The binder covers a patch of short helices and loops on an actinomycete DUF6879 domain-containing protein, where alanine, leucine and tryptophan side chains lie among acidic and other polar groups. Every structure and binding effect described here is computed, not measured.

Target sequence: MEWTAGPPTFEQWTQMFRECTRSAVHLEMRDTYWVSSEDALFNAWKAGHRDDPEDRASWWRPWLGLVEEAVSRGVEVRRARIVSEPVTEYIRFEYDMTFTNVLAGEQVRWLPRRKAAPLALPGCDFWLLDGERVMFNHFNGVGDWAGVEWTKDPEITDLCSSAFDAVWHLATAHEEYRTA

Starting minibinder, 70 residues: MTEEAKRQLKILEILLERAEEARENGELSEEEDRMIYEGVKSIFNFLLDNGFKFSPEKYKRILKVIYKYM

Computed backbone of the complex, before any changes:
């Protein structure tokens, strides 16, 4: 597998989505992520700020444009989140922001970790692109980005595909999931 | 409100006005745009950490700058 330190750049994310023709699926399994680009937004949310879903211009951001473009080409973009309940403050913030991902065209589902316990899962978060290429997302113990690893190995892509499908089948759609 | 918070609010307003003018006129280099982003983000976090309450209108103006890099 090919290791790259740090998070992907916006250009690398852009290229990633441009290369997808059918499917981009993301499995997220952590209760906390320390993402410096979100710190101001998380601080605003902690202070009580909430975006108005009807005022699209006030919360639209370039990331959502990548998703919208891919979806406009017929790419199915799905996100599954495994969370420990009761959820962390960070996950509640992410949950409150998830309407933006849904409006951009992502399908989002949530699975309590208790229900994921019997599943065979890869050791960390990943993107699986067109069912044939995996990017593992590595975070350190406090949730900072450590790096990414790419592979097209069919055994690994089959593992990730099976894991994502199992989680997706059990998970609850964002519109129906309620955080505890 | 402290004298420093008042000073930071003035700087914040200058940065927000500059960003808004550039959005309409298109006269901002990538380097200058990023410096405005960093300044707005820093002041915003500082004022929030000190318990400052922003109006809904001010939040929208600030977050429009923040969201540009997300």
């Amino acid at each position: 597998m090919e290791w790259t330190a740090g998070p992907p750049t916006f250009e690398q994310w852009t290229q990633m989505f441009r290369e997808c023709t059918r499917s981009a699926v993301h499995l997220e399994m952590r209760d906390t992520y320390w993402v410096s680009s979100e710190d101001a937004l998380f601080n605003a949310w902690k202070a009580g700020h909430r975006d108005d879903p009807e005022d699209r211009a006030s919360w639209w951001r370039p990331w959502l444009g990548l998703v919208e473009e891919a979806v406009s080409r017929g790419v199915e973009v799905r996100r599954a989140r495994i969370v420990s309940e009761p959820v962390t403050e960070y996950i509640r913030f992410e949950y409150d922001m998830t309407f933006t991902n849904v409006l951009a065209g992502e399908q989002v589902r949530w699975l309590p970790r208790r229900k994921a316990a019997p599943l065979a899962l890869p050791g960390c978060d990943f993107w699986l692109l067109d069912g044939e290429r995996v990017m593992f997302n590595h975070f350190n113990g406090v949730g900072d980005w450590a790096g990414v690893e790419w592979t097209k190995d069919p055994e690994i892509t089959d593992l990730c595909s099976s894991a994502f499908d199992a989680v997706w089948h059990l998970a609850t759609a964002h519109e129906e999931y309620r955080t505890a | 409100m402290t004298e420093e918070a008042k000073r930071q609010l003035k700087i914040l307003e200058i940065l927000l006005e500059r960003a808004e003018e550039a959005r309409e006129n298109g006269e901002l280099s990538e380097e200058e745009d990023r410096m405005i982003y960093e300044g707005v983000k820093s002041i915003f976090n500082f004022l929030l950490d000190n318990g400052f309450k922003f109006s809904p209108e001010k939040y929208k103006r600030i977050l429009k700058v923040i969201y540009k890099y997300m």

Each mutant is built from and compared with the parent sequence, the best design up to that point. Residues belong to the binder unless marked as the target's.

The first mutant is N45->Y/L63->T/I66->Y. On helix 2, N45 touches target A40 and hydrogen-bonds to target N43; on helix 3, L63 rests against target L41 and H49, and I66 against target A40. Predicted affinity is far lower, and the binder cannot be placed reliably. Two bulky rings may crowd target A40, though any of the mutations could be responsible.

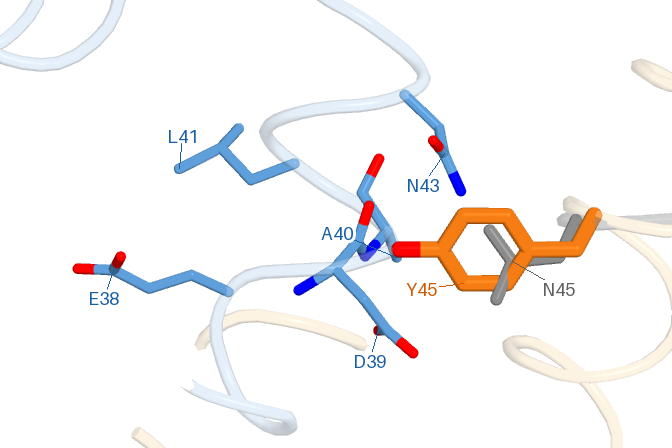
N45->Y overlaid on the parent pose near target A40 and N43, with the old side chain gray, the new one orange and target residues blue. These views use one predicted model apiece and draw its polar contacts as dashes; the text follows the consensus of the predictions, so the two can differ.

F44->Y/L63->N changes the same leucine along with F44, which covers target A40 and A44 from helix 2. This mutant is predicted to bind much worse. Its position is uncertain, but both mutations add polarity where nonpolar contact probably matters.

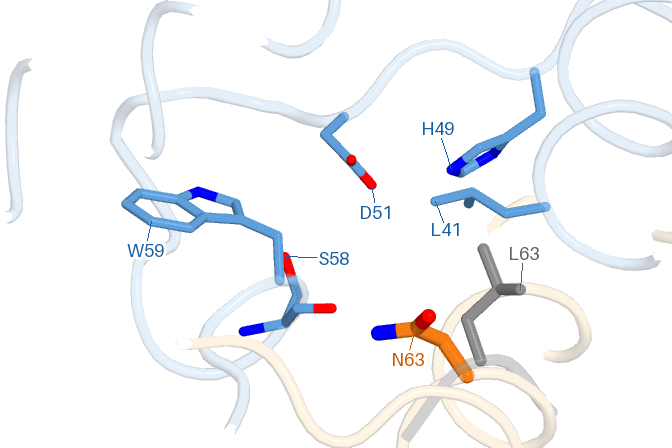
L63->N overlaid on the parent pose beside target L41 and H49.

In Y37->W/Y59->H/L63->R, the L63 contact changes together with Y37 on helix 2, which grazes target S37, and Y59 on helix 3, which lies against target A44 and H49. The modelled interaction gets far weaker, with no dependable arrangement. A charge in the leucine's place is one plausible cause.

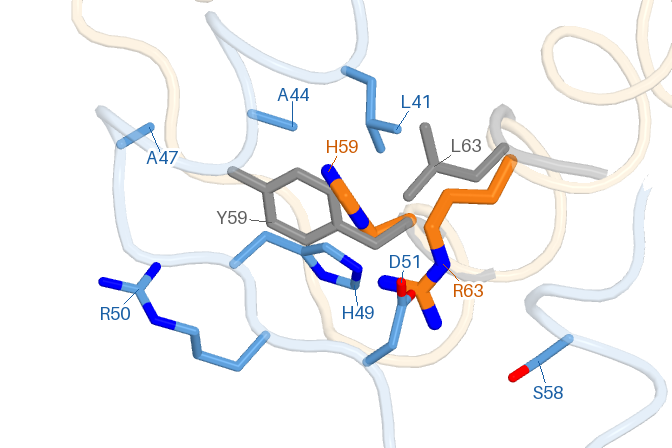
Y59->H/L63->R on the parent pose, near target L41, A44 and H49.

N45->P/K53->N/K60->Q replaces the partner of target N43, a loop lysine without lasting contacts, and K60 on helix 3, which forms a salt bridge with target D55 and touches target S58. The combination is predicted to destabilize the complex severely, leaving its geometry unclear. Proline may disrupt helix 2, and glutamine lacks the charge for a salt bridge.

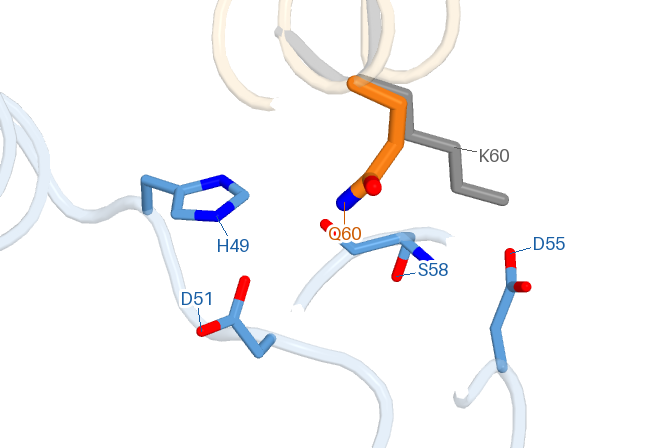
K60->Q on the parent pose, near target D55 and S58.

Next comes L48->A/K64->R/M70->H. L48 on helix 2 leans on target N43, and K64 on helix 3 hydrogen-bonds to the backbone of target A57. The terminal M70 nestles against target E38, L41 and R61, making a backbone hydrogen bond with target W63. Predicted affinity is much lower, and no trustworthy structure emerges. Shortening one nonpolar side chain and making another polar could both cost packing.

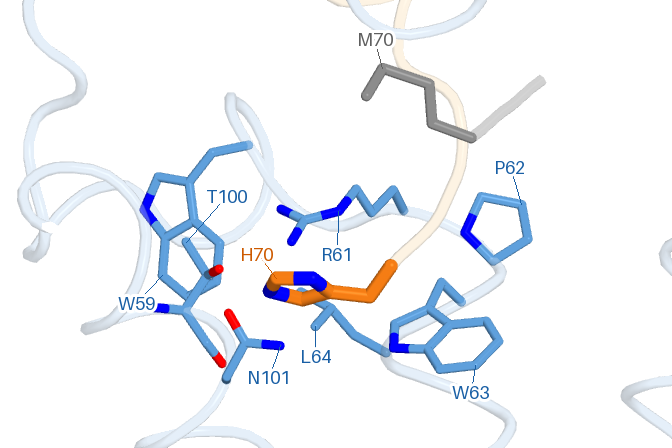
M70->H overlaid on the parent pose beside target R61 and W63.

L48->R/K60->F puts a charge on the residue touching target N43 and removes the one paired with target D55. The modelled interface deteriorates sharply. No new contacts can be trusted, but phenylalanine, like glutamine, cannot pair with an acid as lysine does.

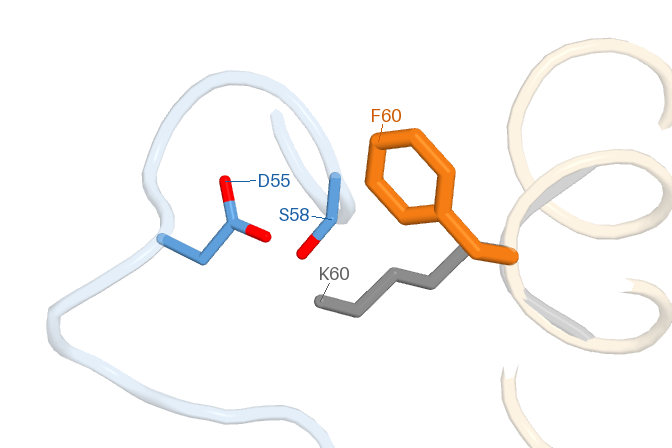
K60->F on the parent pose, with target D55 and S58.

K53->E/I66->L reverses the loop charge outside the interface and reshapes the side chain against target A40. The mutant is predicted to bind worse. E53 makes no lasting contact, and L66 only brushes the alanine. Y59, K60 and M70 also lose contact with target A44, S58 and E38, respectively, so isoleucine's shape may help seat helix 3, although the charge reversal could contribute.

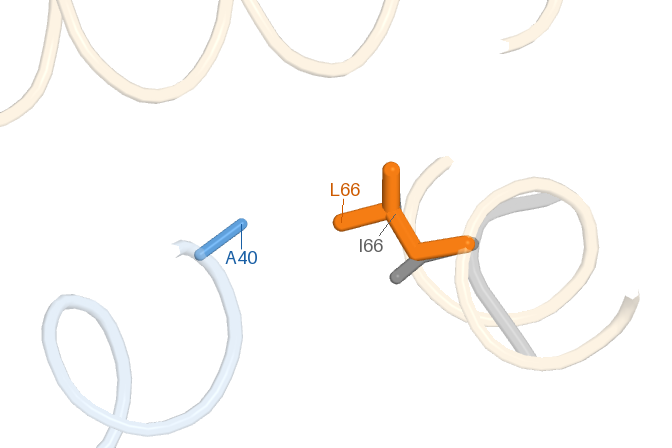
I66->L beside target A40.

K41->D/Y59->R replaces the tyrosine against target A44 and H49 together with K41 on helix 2, which pairs with target D39, touches target A40 and hydrogen-bonds to the backbone of target S36. The modelled interaction becomes much weaker, without a clear binding mode. Repulsion from target D39 and loss of the aromatic ring are both possible reasons.

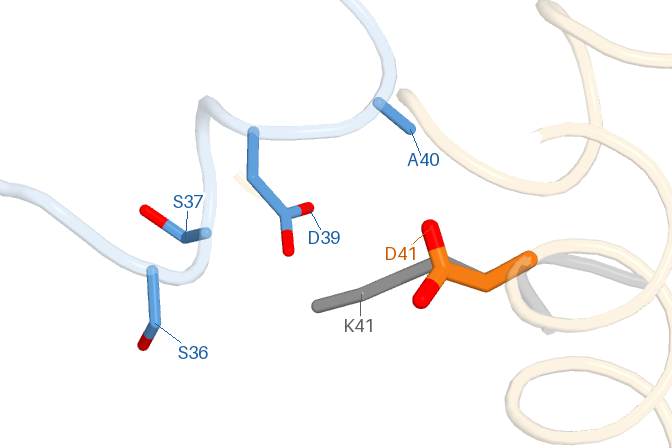
K41->D on the parent pose, near target S36, D39 and A40.

Still built on the starting design, D33->S/Y67->R changes a helix 2 residue with no regular target partner and a tyrosine on helix 3. Y67 sits among target L41, S58, W59, R61 and M97 and hydrogen-bonds to target D51. Predicted affinity is higher, and this mutant becomes the parent sequence. R67 forms a salt bridge with target D51, hydrogen-bonds to the backbone of target S58 and W59, and still lies against target W59 and R61, while N45 loses touch with target A40. Arginine seems well suited to this loop's acid and backbone carbonyls. S33 stays out of contact, but its contribution is not tested separately.

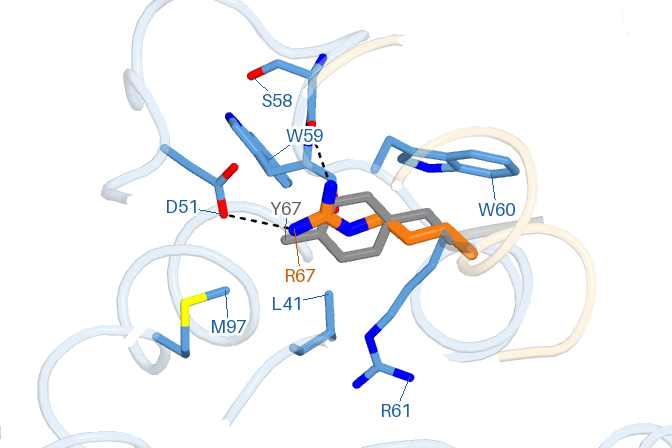
Y67->R among target D51, S58, W59 and R61.

Y59->R/L63->K/R67->L exchanges that arginine for leucine and puts charges on both residues touching target H49. Binding is predicted to be far worse, and the binder's placement is unreliable. The mutations probably remove charge where it helps and add it where packing is needed.

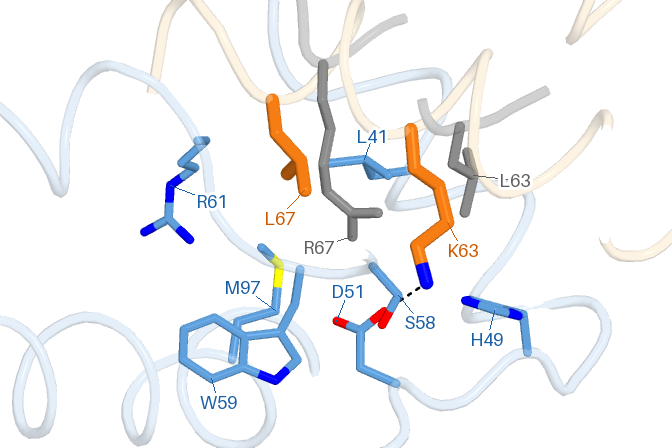
L63->K/R67->L near target L41, H49 and D51.

With Y59->K/I66->E, charged residues replace the ring against target A44 and H49 and the isoleucine on target A40. The pair is predicted to destabilize the complex greatly. No convincing structure results, but alanine methyl groups would offer little to compensate charges drawn out of water.

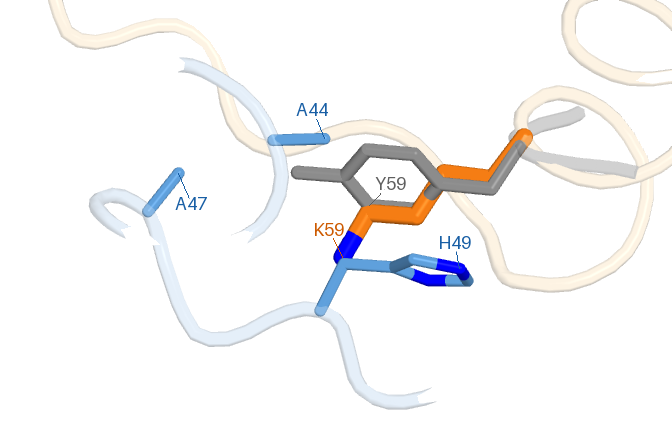
Y59->K overlaid on the parent pose near target A44, A47 and H49.

Y37->P/R67->F/M70->F alters the light contact with target S37, the salt bridge to target D51, and the methionine against target S37, E38, L41 and R61. The modelled interface deteriorates badly, leaving the contacts unresolved. Proline may distort the helix, and phenylalanine cannot reproduce arginine's polar bonds.

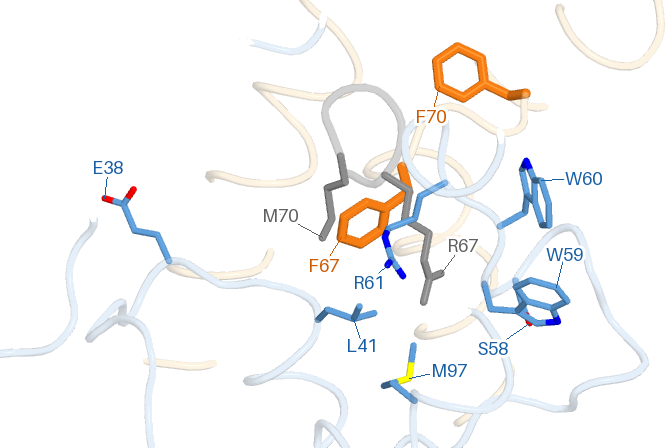
R67->F/M70->F near target E38, L41, W59 and R61.

K41->N/N45->S/R67->N shortens the polar side chains that reach target D39, N43 and D51, respectively. Predicted affinity drops steeply, and the binder finds no well-defined position. The replacements can still hydrogen-bond, but likely lack the necessary reach or charge.

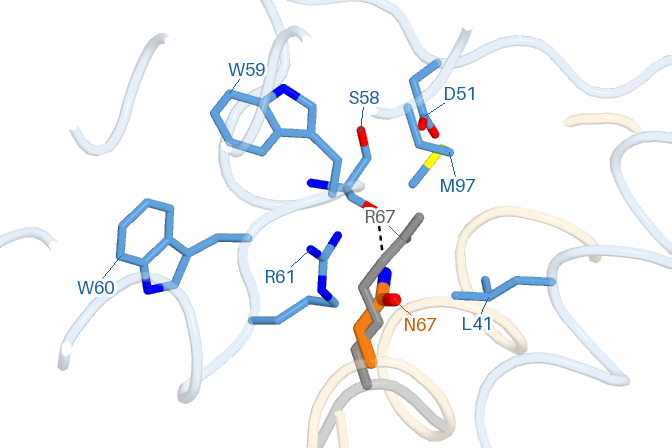
R67->N near target D51, S58 and W59.

N45->L/N50->K/K68->A replaces the asparagine bonded to target N43, a helix 2 residue without lasting contacts, and a helix 3 lysine that skims target P62. The modelled interaction gets stronger, and all three mutations enter the parent sequence. L45 rests against target D39 and N43, K50 has no regular partner, A68 still skims the proline, and K41 loses its salt bridge with target D39. Leucine's packing may outweigh the lost bonds, and the new residues all suit helices, but none can be credited alone.

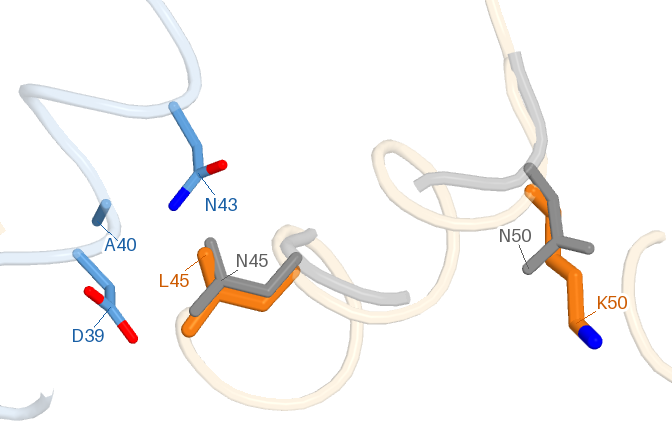
N45->L/N50->K with target D39, A40 and N43.

Y59->W/M70->L enlarges the ring on target A44 and H49 and branches the side chain against target L41 and R61. This mutant is predicted to bind far worse. Both new residues keep the old contacts, L70 adds target S37, L45 gains target A40, and K41 regains its salt bridge. R67 loses its hydrogen bond to the backbone of target W59, but the contacts hardly explain so large a decline.

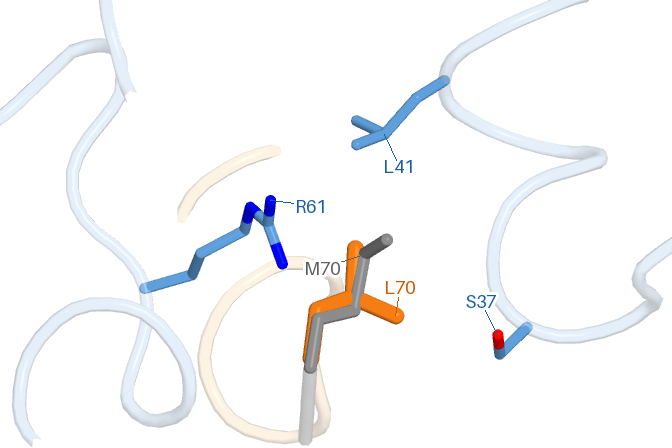
M70->L beside target S37, L41 and R61.

The best design overall is therefore D33->S/N45->L/N50->K/Y67->R/K68->A, with a confidently modelled interface and far higher predicted affinity than the start.

Final sequence: MTEEAKRQLKILEILLERAEEARENGELSEEESRMIYEGVKSIFLFLLDKGFKFSPEKYKRILKVIRAYM

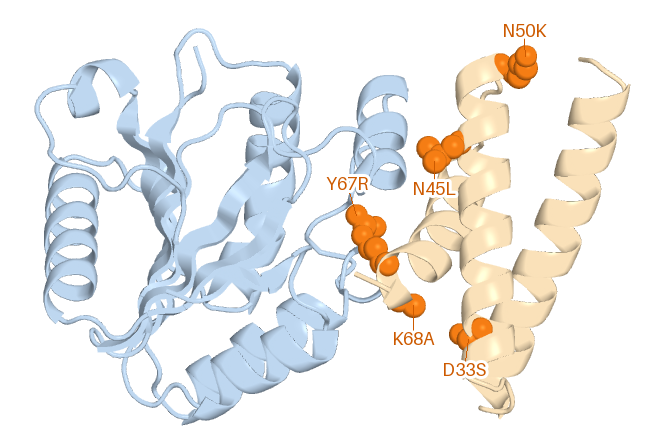
The final complex, with the target pale blue, the binder pale orange and side chains that differ from the start as orange spheres.

Against this target, the predictions favor a nonpolar face over target A40, L41, A44 and H49, supplied by aromatic F44 and Y59 and aliphatic L63 and I66. Leucines at 45 and 48 extend it over target N43, and M70 lies against target L41 and R61 while its backbone bonds to target W63. Positive charge is favored opposite the loop acids, with K60 at target D55 and R67 at target D51, whereas the salt bridge from K41 appears dispensable.

Because the mutations come in groups, the warnings are inferences. The predictions disfavor charged or more polar residues on the nonpolar face, proline in helix 2, and neutral replacements for K60 or R67. Even conservative swaps at 59, 66 and 70 accompany lower predicted affinity, suggesting that shape matters there as well as hydrophobicity.